Editing a nanobody against a FeoA domain protein

The target is a FeoA domain protein from Eubacteriales: MPLLLAETGTSYTIVRICGSEKIKHYLESLGFIAGTAIVVVSKFNDYFLVNVKGSRIGIGREMAKRVIIR

The starting nanobody, numbered sequentially rather than by an antibody scheme: EVQLVESGGGLVKPGGSLRLSCAASGFFSDFLLVAWFRQAPGKEREFVSAITRGGSIHYARSVKGRFTISRDNAKNSLYLQMNSLRAEDTAVYYCAASWVYLGYSPEKIYLYWGQGTLVTVSS

Predicted structure:
Amino acid sequence: MPLLLAETGTSYTIVRICGSEKIKHYLESLGFIAGTAIVVVSKFNDYFLVNVKGSRIGIGREMAKRVIIR
Amino acid sequence: EVQLVESGGGLVKPGGSLRLSCAASGFFSDFLLVAWFRQAPGKEREFVSAITRGGSIHYARSVKGRFTISRDNAKNSLYLQMNSLRAEDTAVYYCAASWVYLGYSPEKIYLYWGQGTLVTVSS
């Protein structure tokens, strides 16, 4: 399912990144890599605060749609 | 496709002022973070200032108190008011935009960049 639909506090595994090679490389360079654990720490109106590879990253709705999790 | 176009660069004397503008196309004001960077001849590109979609502002220590970042969401534009300019401020200034936020603004989070506008501070 897209990261957009994740529950806060639950650990998920990144399956893949959807989009162009530019978008995929962009998100992978930030730690959004298949097999990596991800947790949504908080949801705000305009972005998701996530923890991935020990980093806290704000990610907007547009990019949260492209991160596929299980 | 998002395009960023900077303008307002030029030649100015030390102590002078310039105002830079950056116009965005495509994905308007939806970026979480928009910023100014600069690159002096022979140096690495460095952070100048950033503003979040929510209005939080960050400045590099070297420009704090002299430069003011602002944006106009209705015009899809980012501005940099530069006062008390010094020779060390001579650089090509770049506008950049990010879909993500990291608290501070490492260059790697910015997906879109303008071509740059030259600012020369010289007597």
């Amino acid at each position: 399912m897209p990261l957009l639909l994740a529950e806060t506090g639950t650990s998920y595994t990144i399956v893949r990144i959807c989009g162009s090679e530019k978008i995929k490389h962009y998100l992978e360079s930030l730690g959004f890599i298949a097999g990596t654990a991800i947790v949504v720490v908080s949801k705000f109106n305009d972005y998701f605060l996530v923890n991935v590879k020990g980093s806290r990253i704000g990610i907007g709705r547009e990019m949260a749609k492209r991160v596929i999790i299980r | 496709e998002v395009q960023l176009v900077e303008s307002g660069g030029g030649l100015v004397k030390p102590g002078g002022s310039l105002r830079l503008s950056c116009a965005a196309s495509g994905f308007f004001s939806d970026f979480l973070l928009v910023a100014w960077f600069r690159q002096a001849p022979g140096k690495e590109r460095e952070f100048v200032s950033a503003i979040t979609r929510g209005g939080s502002i960050h400045y590099a220590r070297s420009v704090k108190g002299r430069f003011t970042i602002s944006r106009d969401n209705a015009k899809n534009s980012l501005y940099l008011q530069m006062n008390s300019l010094r020779a060390e401020d001579t650089a090509v200034y770049y506008c950049a935009a990010s879909w993500v936020y990291l608290g501070y603004s490492p260059e790697k989070i910015y997906l879109y960049w303008g071509q740059g506008t030259l600012v020369t501070v010289s007597s």

All structures and effects on binding described here are computed, and none has been measured.

What happens with serine in place of the binder's Asp30, a CDR1 residue close to the target's similarly charged Glu62? Predicted affinity stays about the same, and the starting design remains the incumbent, the best so far and the base for the next edit. Ser30 only grazes Glu62, and the binder's Arg53 stops packing against the target's Asp46. Any relief from repulsion may be small or offset by that loss.

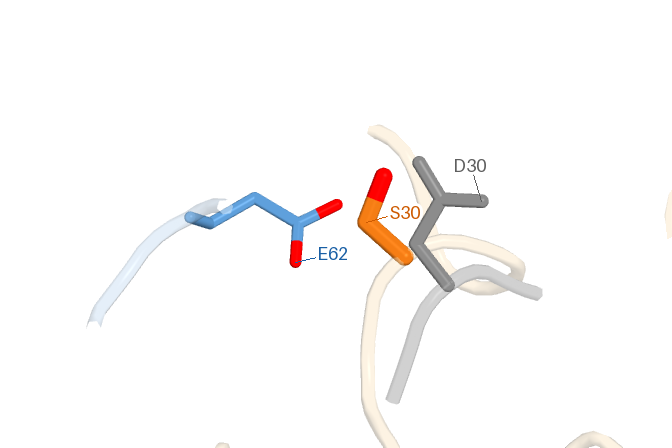
Serine (orange) in place of Asp30 (gray), with the target's Glu62 (blue). Each close-up shows one of several predicted models, with close polar atoms joined by dashes; the text goes by what most predictions agree on, which may be fewer bonds.

How does a candidate fare with tryptophan in place of Leu111, which lies in CDR3 against the target's helical Lys22 and Tyr26? It comes out about level in the prediction and is not kept. Trp111 retains both contacts and reaches the target's Ile23, while the binder's Tyr101 gains packing against the target's Gly58. However, the binder's Ser98 loses its hydrogen bond to Tyr26, which may cancel the gains.

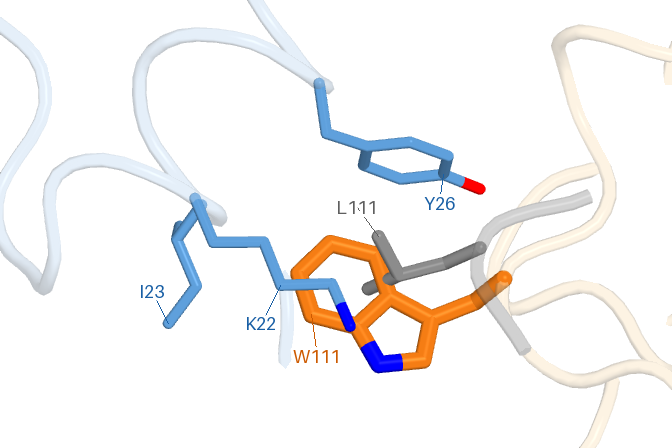
Tryptophan in place of Leu111, with the target's Lys22, Ile23 and Tyr26.

What about methionine in place of Lys108, a CDR3 residue that just brushes the target's Tyr26? This candidate is far less likely to bind, by the model. It has no reliable placement on the target, and the faint original contact does not explain so large an effect.

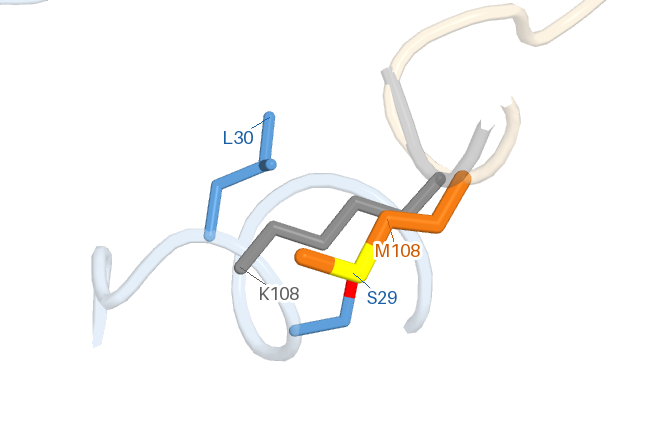
Methionine in place of Lys108, with the target's Ser29 and Leu30.

Ser98 in CDR3 hydrogen-bonds to the target's Tyr26, so what does phenylalanine do in its place? Predicted affinity decreases sharply. The modelled complex is too uncertain to read, but phenylalanine lacks serine's hydroxyl and may be too bulky for the space.

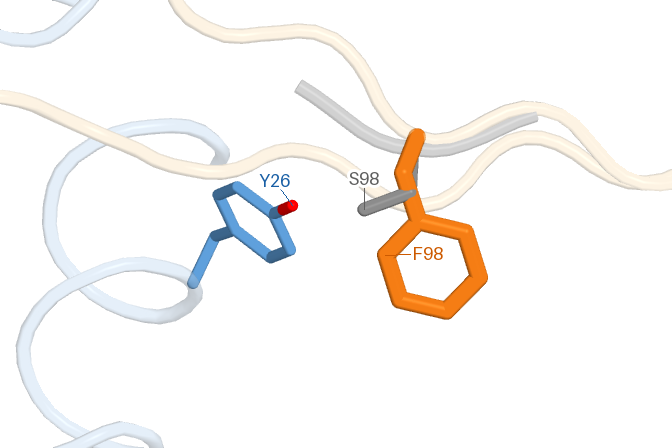
Phenylalanine in place of Ser98, laid onto the incumbent's pose, with the target's Tyr26.

What follows from asparagine in place of Leu32, the CDR1 residue nestled against the target's Tyr47, Ile59 and Gly60? The candidate comes out far behind in the prediction, with no dependable binding geometry. Asparagine is close to leucine in size but polar, which suggests that this patch needs a nonpolar partner.

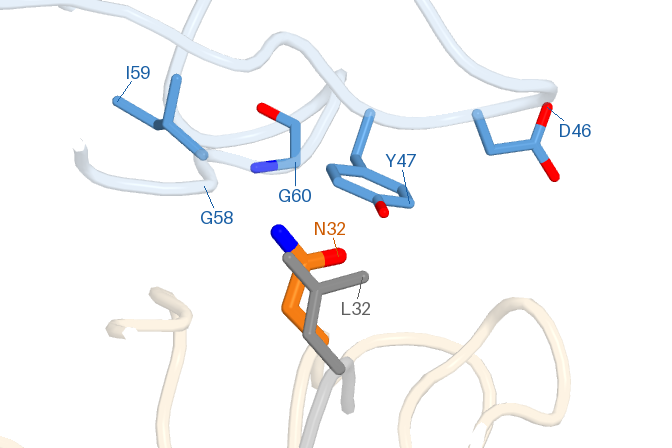
Asparagine in place of Leu32, with the target's Asp46, Tyr47, Gly58, Ile59 and Gly60.

Tyr112 in CDR3 makes only glancing contact with the target's Lys22, so how does phenylalanine fare in its place? The candidate is less likely to bind, by the model, and its position on the target is uncertain. The edit removes only a hydroxyl, so that group may matter, though the contacts do not show how.

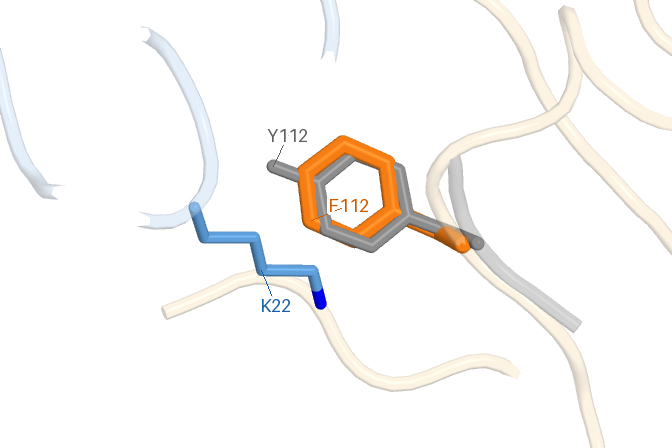
Phenylalanine in place of Tyr112, with the target's Lys22.

And what of tryptophan in place of Tyr112, at that same light contact with the target's Lys22? Predicted affinity decreases, and no trustworthy complex emerges. With both alternative rings behind tyrosine, aromatic character alone seems insufficient here.

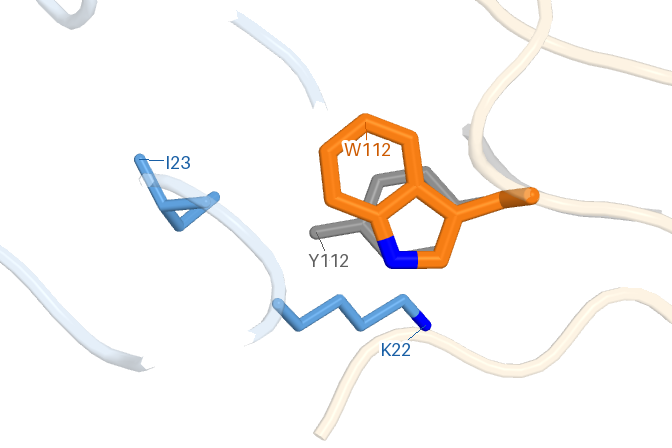
Tryptophan in place of Tyr112, with the target's Lys22 and Ile23.

What does asparagine do in place of Leu111, which rests against the target's Lys22 and Tyr26? It leaves the candidate behind in the prediction, without a well-defined fit. A small polar amide is probably a poor substitute for leucine against the tyrosine ring and the hydrocarbon stretch of the lysine.

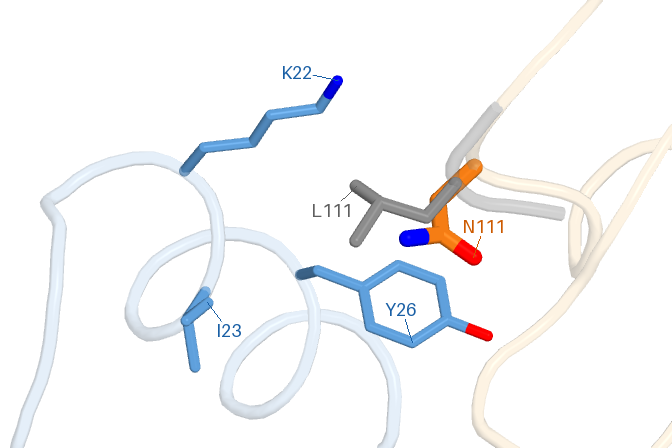
Asparagine in place of Leu111, with the target's Lys22, Ile23 and Tyr26.

What is the effect of tryptophan in place of Tyr110, a CDR3 residue with no consistent contact with the target? Predicted affinity decreases greatly, and the nanobody cannot be placed with confidence. Direct contacts offer no explanation, although Tyr110 might help hold the loop in shape.

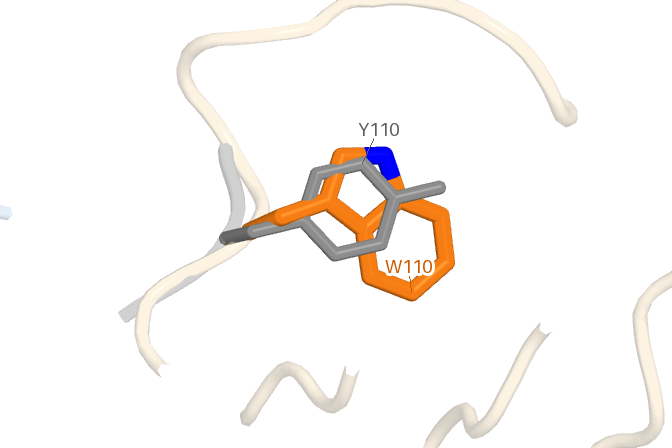
Tryptophan in place of Tyr110, with no target residue near enough to be drawn.

How does leucine fare in place of Trp99, a CDR3 residue that lies against the target's Tyr26, Glu62 and Met63 and hydrogen-bonds to Tyr26 through its backbone? The candidate comes out ahead in the prediction and becomes the incumbent. Leu99 still meets Tyr26 and Met63, though the Glu62 contact and the hydrogen bond are absent, and the binder's Tyr112 now settles against the target's Lys22. A smaller, wholly nonpolar side chain may fit better between these helical residues, even with fewer contacts of its own.

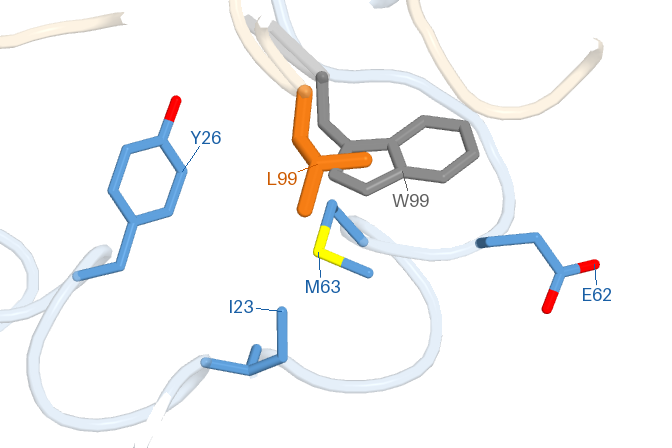
Leucine in place of Trp99, with the target's Ile23, Tyr26, Glu62 and Met63.

With Leu99 carried forward, what happens with lysine in place of Ser98, the hydrogen-bond partner of the target's Tyr26? By the model, this candidate is much less likely to bind. No reliable arrangement is found, possibly because a long, charged side chain cannot be accommodated where serine sits.

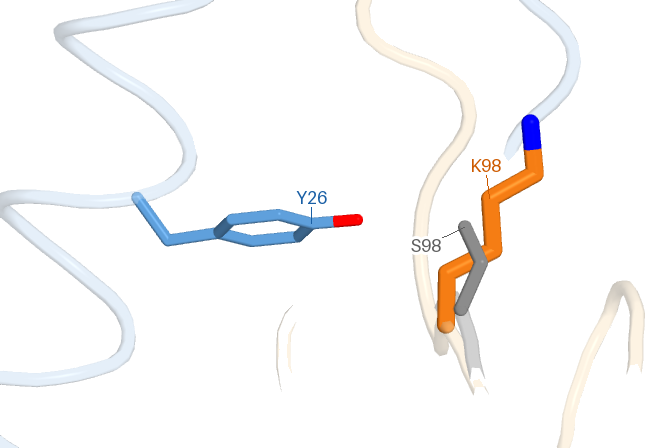
Lysine in place of Ser98, laid onto the incumbent's pose, with the target's Tyr26.

How about arginine in place of Ser98, at the same hydrogen bond to the target's Tyr26? The candidate falls far behind in the prediction, and its contacts are too uncertain to describe. Arginine readily donates hydrogen bonds, so its size or charge is the likelier obstacle.

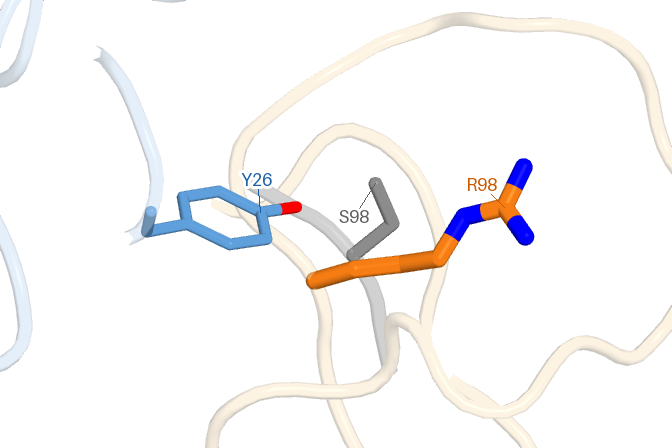
Arginine in place of Ser98, with the target's Tyr26.

What comes of tyrosine in place of Leu111, the binder's contact with the target's Lys22 and Tyr26? Predicted affinity decreases, so leucine stays. Like tryptophan earlier, Tyr111 keeps both contacts and adds the target's Ile23, while the binder's Tyr101 gains packing against the target's Gly58. The binder's Tyr112, however, loses its packing against Lys22. Both rings seem to win contacts at a neighbor's expense, which may be why neither beats leucine.

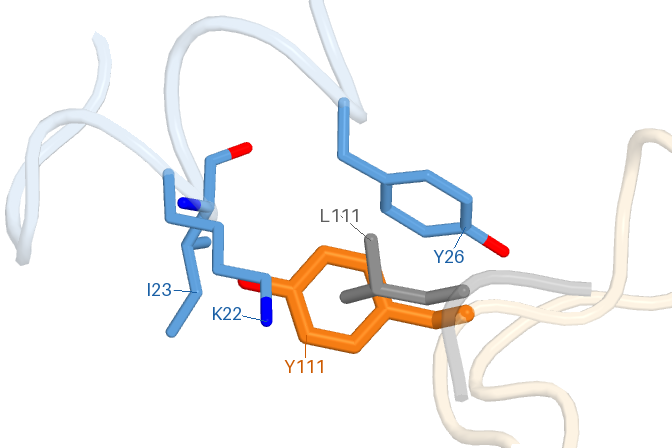
Tyrosine in place of Leu111, with the target's Lys22, Ile23 and Tyr26.

Now that leucine sits next door, how does phenylalanine fare in place of Ser98, which still hydrogen-bonds to the target's Tyr26? Once again the candidate is far less likely to bind, by the model, and has no credible placement. A smaller neighbor apparently does not make a ring acceptable here.

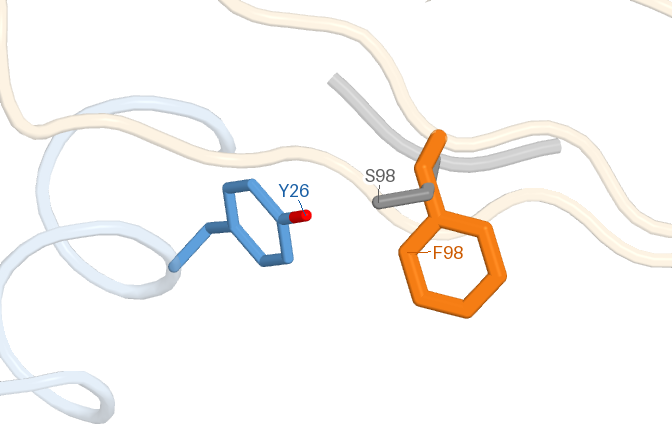
Phenylalanine in place of Ser98, laid onto the incumbent's pose, with the target's Tyr26.

What does tryptophan do in place of Leu102, a CDR3 residue touching Ile57 on a strand of the target? Predicted affinity increases, and this candidate, carrying Leu99 and Trp102, becomes the incumbent. Trp102 keeps the Ile57 contact and also reaches the target's Leu30 and Ser55. Its broad ring probably covers more of the largely nonpolar surface where helix and strand meet.

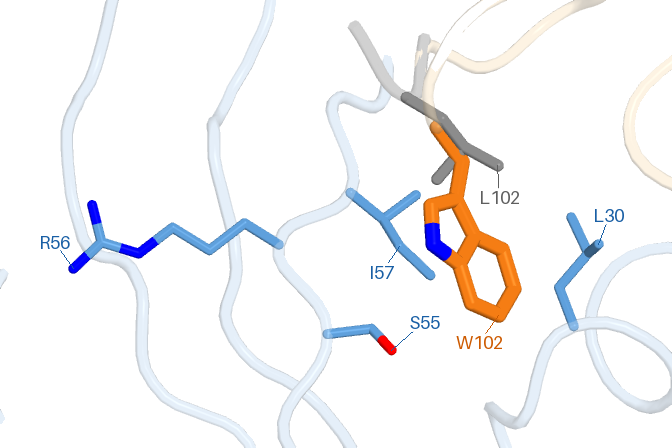
Tryptophan in place of Leu102, with the target's Leu30, Ser55, Arg56 and Ile57.

Val100 in CDR3 sits against the target's Tyr26, Leu30 and Ile57, so what happens with alanine in its place? The candidate comes out behind in the prediction. Ala100 touches Tyr26 and makes a backbone hydrogen bond to it, but no longer reaches Leu30 or Ile57, and the binder's Leu99 loses its packing against Tyr26. Valine's branches likely fill a hydrophobic space that a lone methyl group cannot.

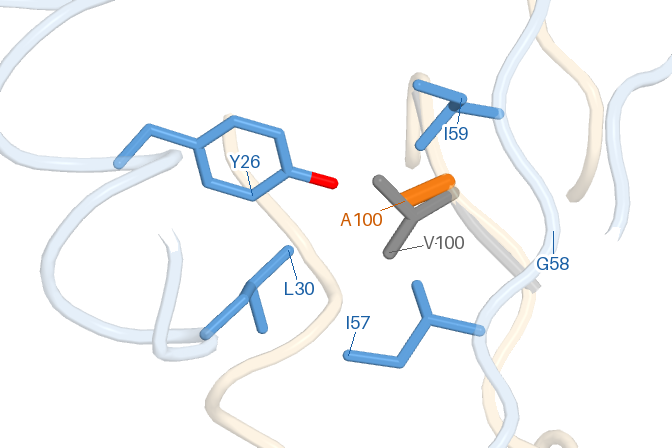
Alanine in place of Val100, with the target's Tyr26, Leu30, Ile57, Gly58 and Ile59.

What about phenylalanine in place of Tyr101, the CDR3 residue that lies against the target's Tyr47 and Gly58 and pairs with Gly58 through a backbone hydrogen bond? Predicted affinity is essentially unchanged, and the incumbent keeps its tyrosine. Phe101 makes all the same contacts, suggesting that the ring and backbone do the work and the hydroxyl adds little.

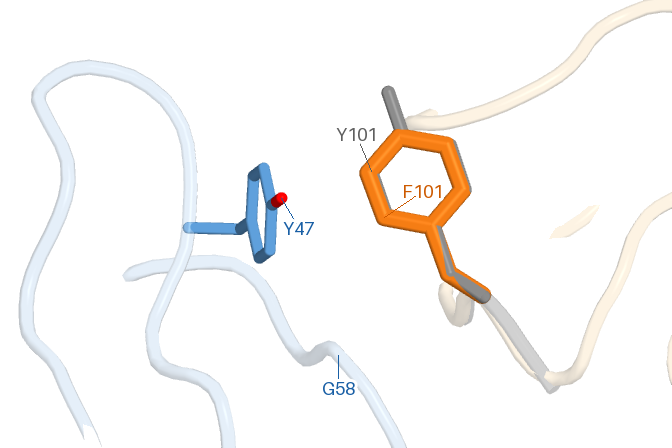
Phenylalanine in place of Tyr101, with the target's Tyr47 and Gly58.

How does phenylalanine fare in place of Leu99, which in the current incumbent touches the target's Tyr26 and Met63 and has a backbone hydrogen bond to Tyr26? The candidate is more likely to bind, by the model, and takes over as the incumbent. Phe99 has the same partners, so the contacts alone do not explain the gain. Its ring may fit against Tyr26 and Met63 more snugly than leucine does, without the bulk of tryptophan.

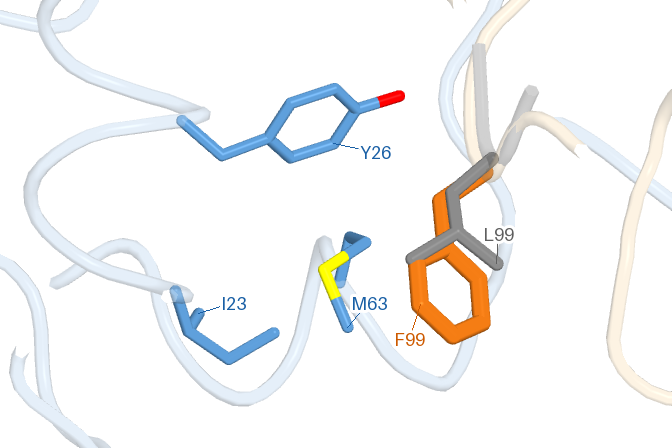
Phenylalanine in place of Leu99, with the target's Ile23, Tyr26 and Met63.

Which design is best overall? It carries phenylalanine in place of Trp99 and tryptophan in place of Leu102. It comes out far ahead of the starting nanobody in the prediction, and its interface is modelled with moderate confidence.

Its sequence is: EVQLVESGGGLVKPGGSLRLSCAASGFFSDFLLVAWFRQAPGKEREFVSAITRGGSIHYARSVKGRFTISRDNAKNSLYLQMNSLRAEDTAVYYCAASFVYWGYSPEKIYLYWGQGTLVTVSS

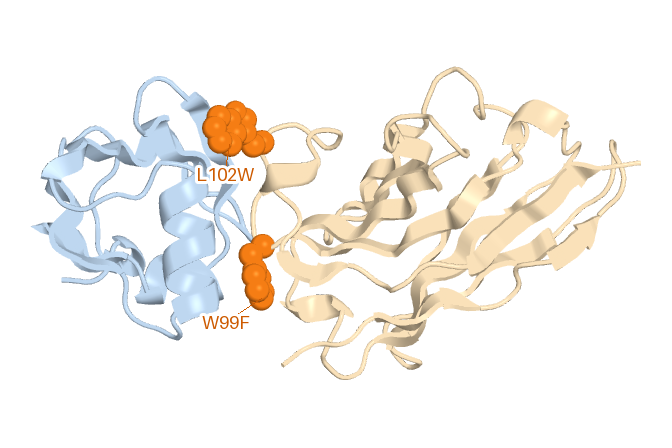
The whole final complex, with the target in pale blue, the binder in pale orange and the side chains that differ from the start as orange spheres.

What does this target want from a binder? The predictions favor a mostly hydrophobic CDR3 that spans the target's helical Tyr26 and Leu30 and its strand around Ile57, with each side chain sized to its site. At binder position 99, facing the target's Tyr26 and Met63, phenylalanine is preferred to leucine, and leucine to tryptophan. Valine at 100 and tryptophan at 102 cover the target's Leu30 and Ile57. Either tyrosine or phenylalanine serves at 101, lying against the target's Tyr47 while the backbone bonds to its Gly58.

Around this core, the predictions favor a small serine at binder position 98 to hydrogen-bond with the target's Tyr26, which also bonds to the backbone of the binder's Phe99 and Ile109. Leucine suits position 32, against the target's Tyr47, Ile59 and Gly60. It also suits 111, against the target's Lys22 and Tyr26, where tryptophan is about level with it. Tyrosine is preferred at 112, beside Lys22. In CDR2, Arg53 forms a salt bridge with the target's Asp46, though no edit tests its worth.

What should be avoided? The predictions weigh against bulky or positively charged side chains at binder position 98, polar asparagine at 32 or 111, tyrosine at 111, other rings at 112, and trimming Val100 to alanine. They also favor keeping the binder's Lys108 and Tyr110, since the one edit tried at each greatly decreases predicted affinity even though these residues have little or no contact with the target.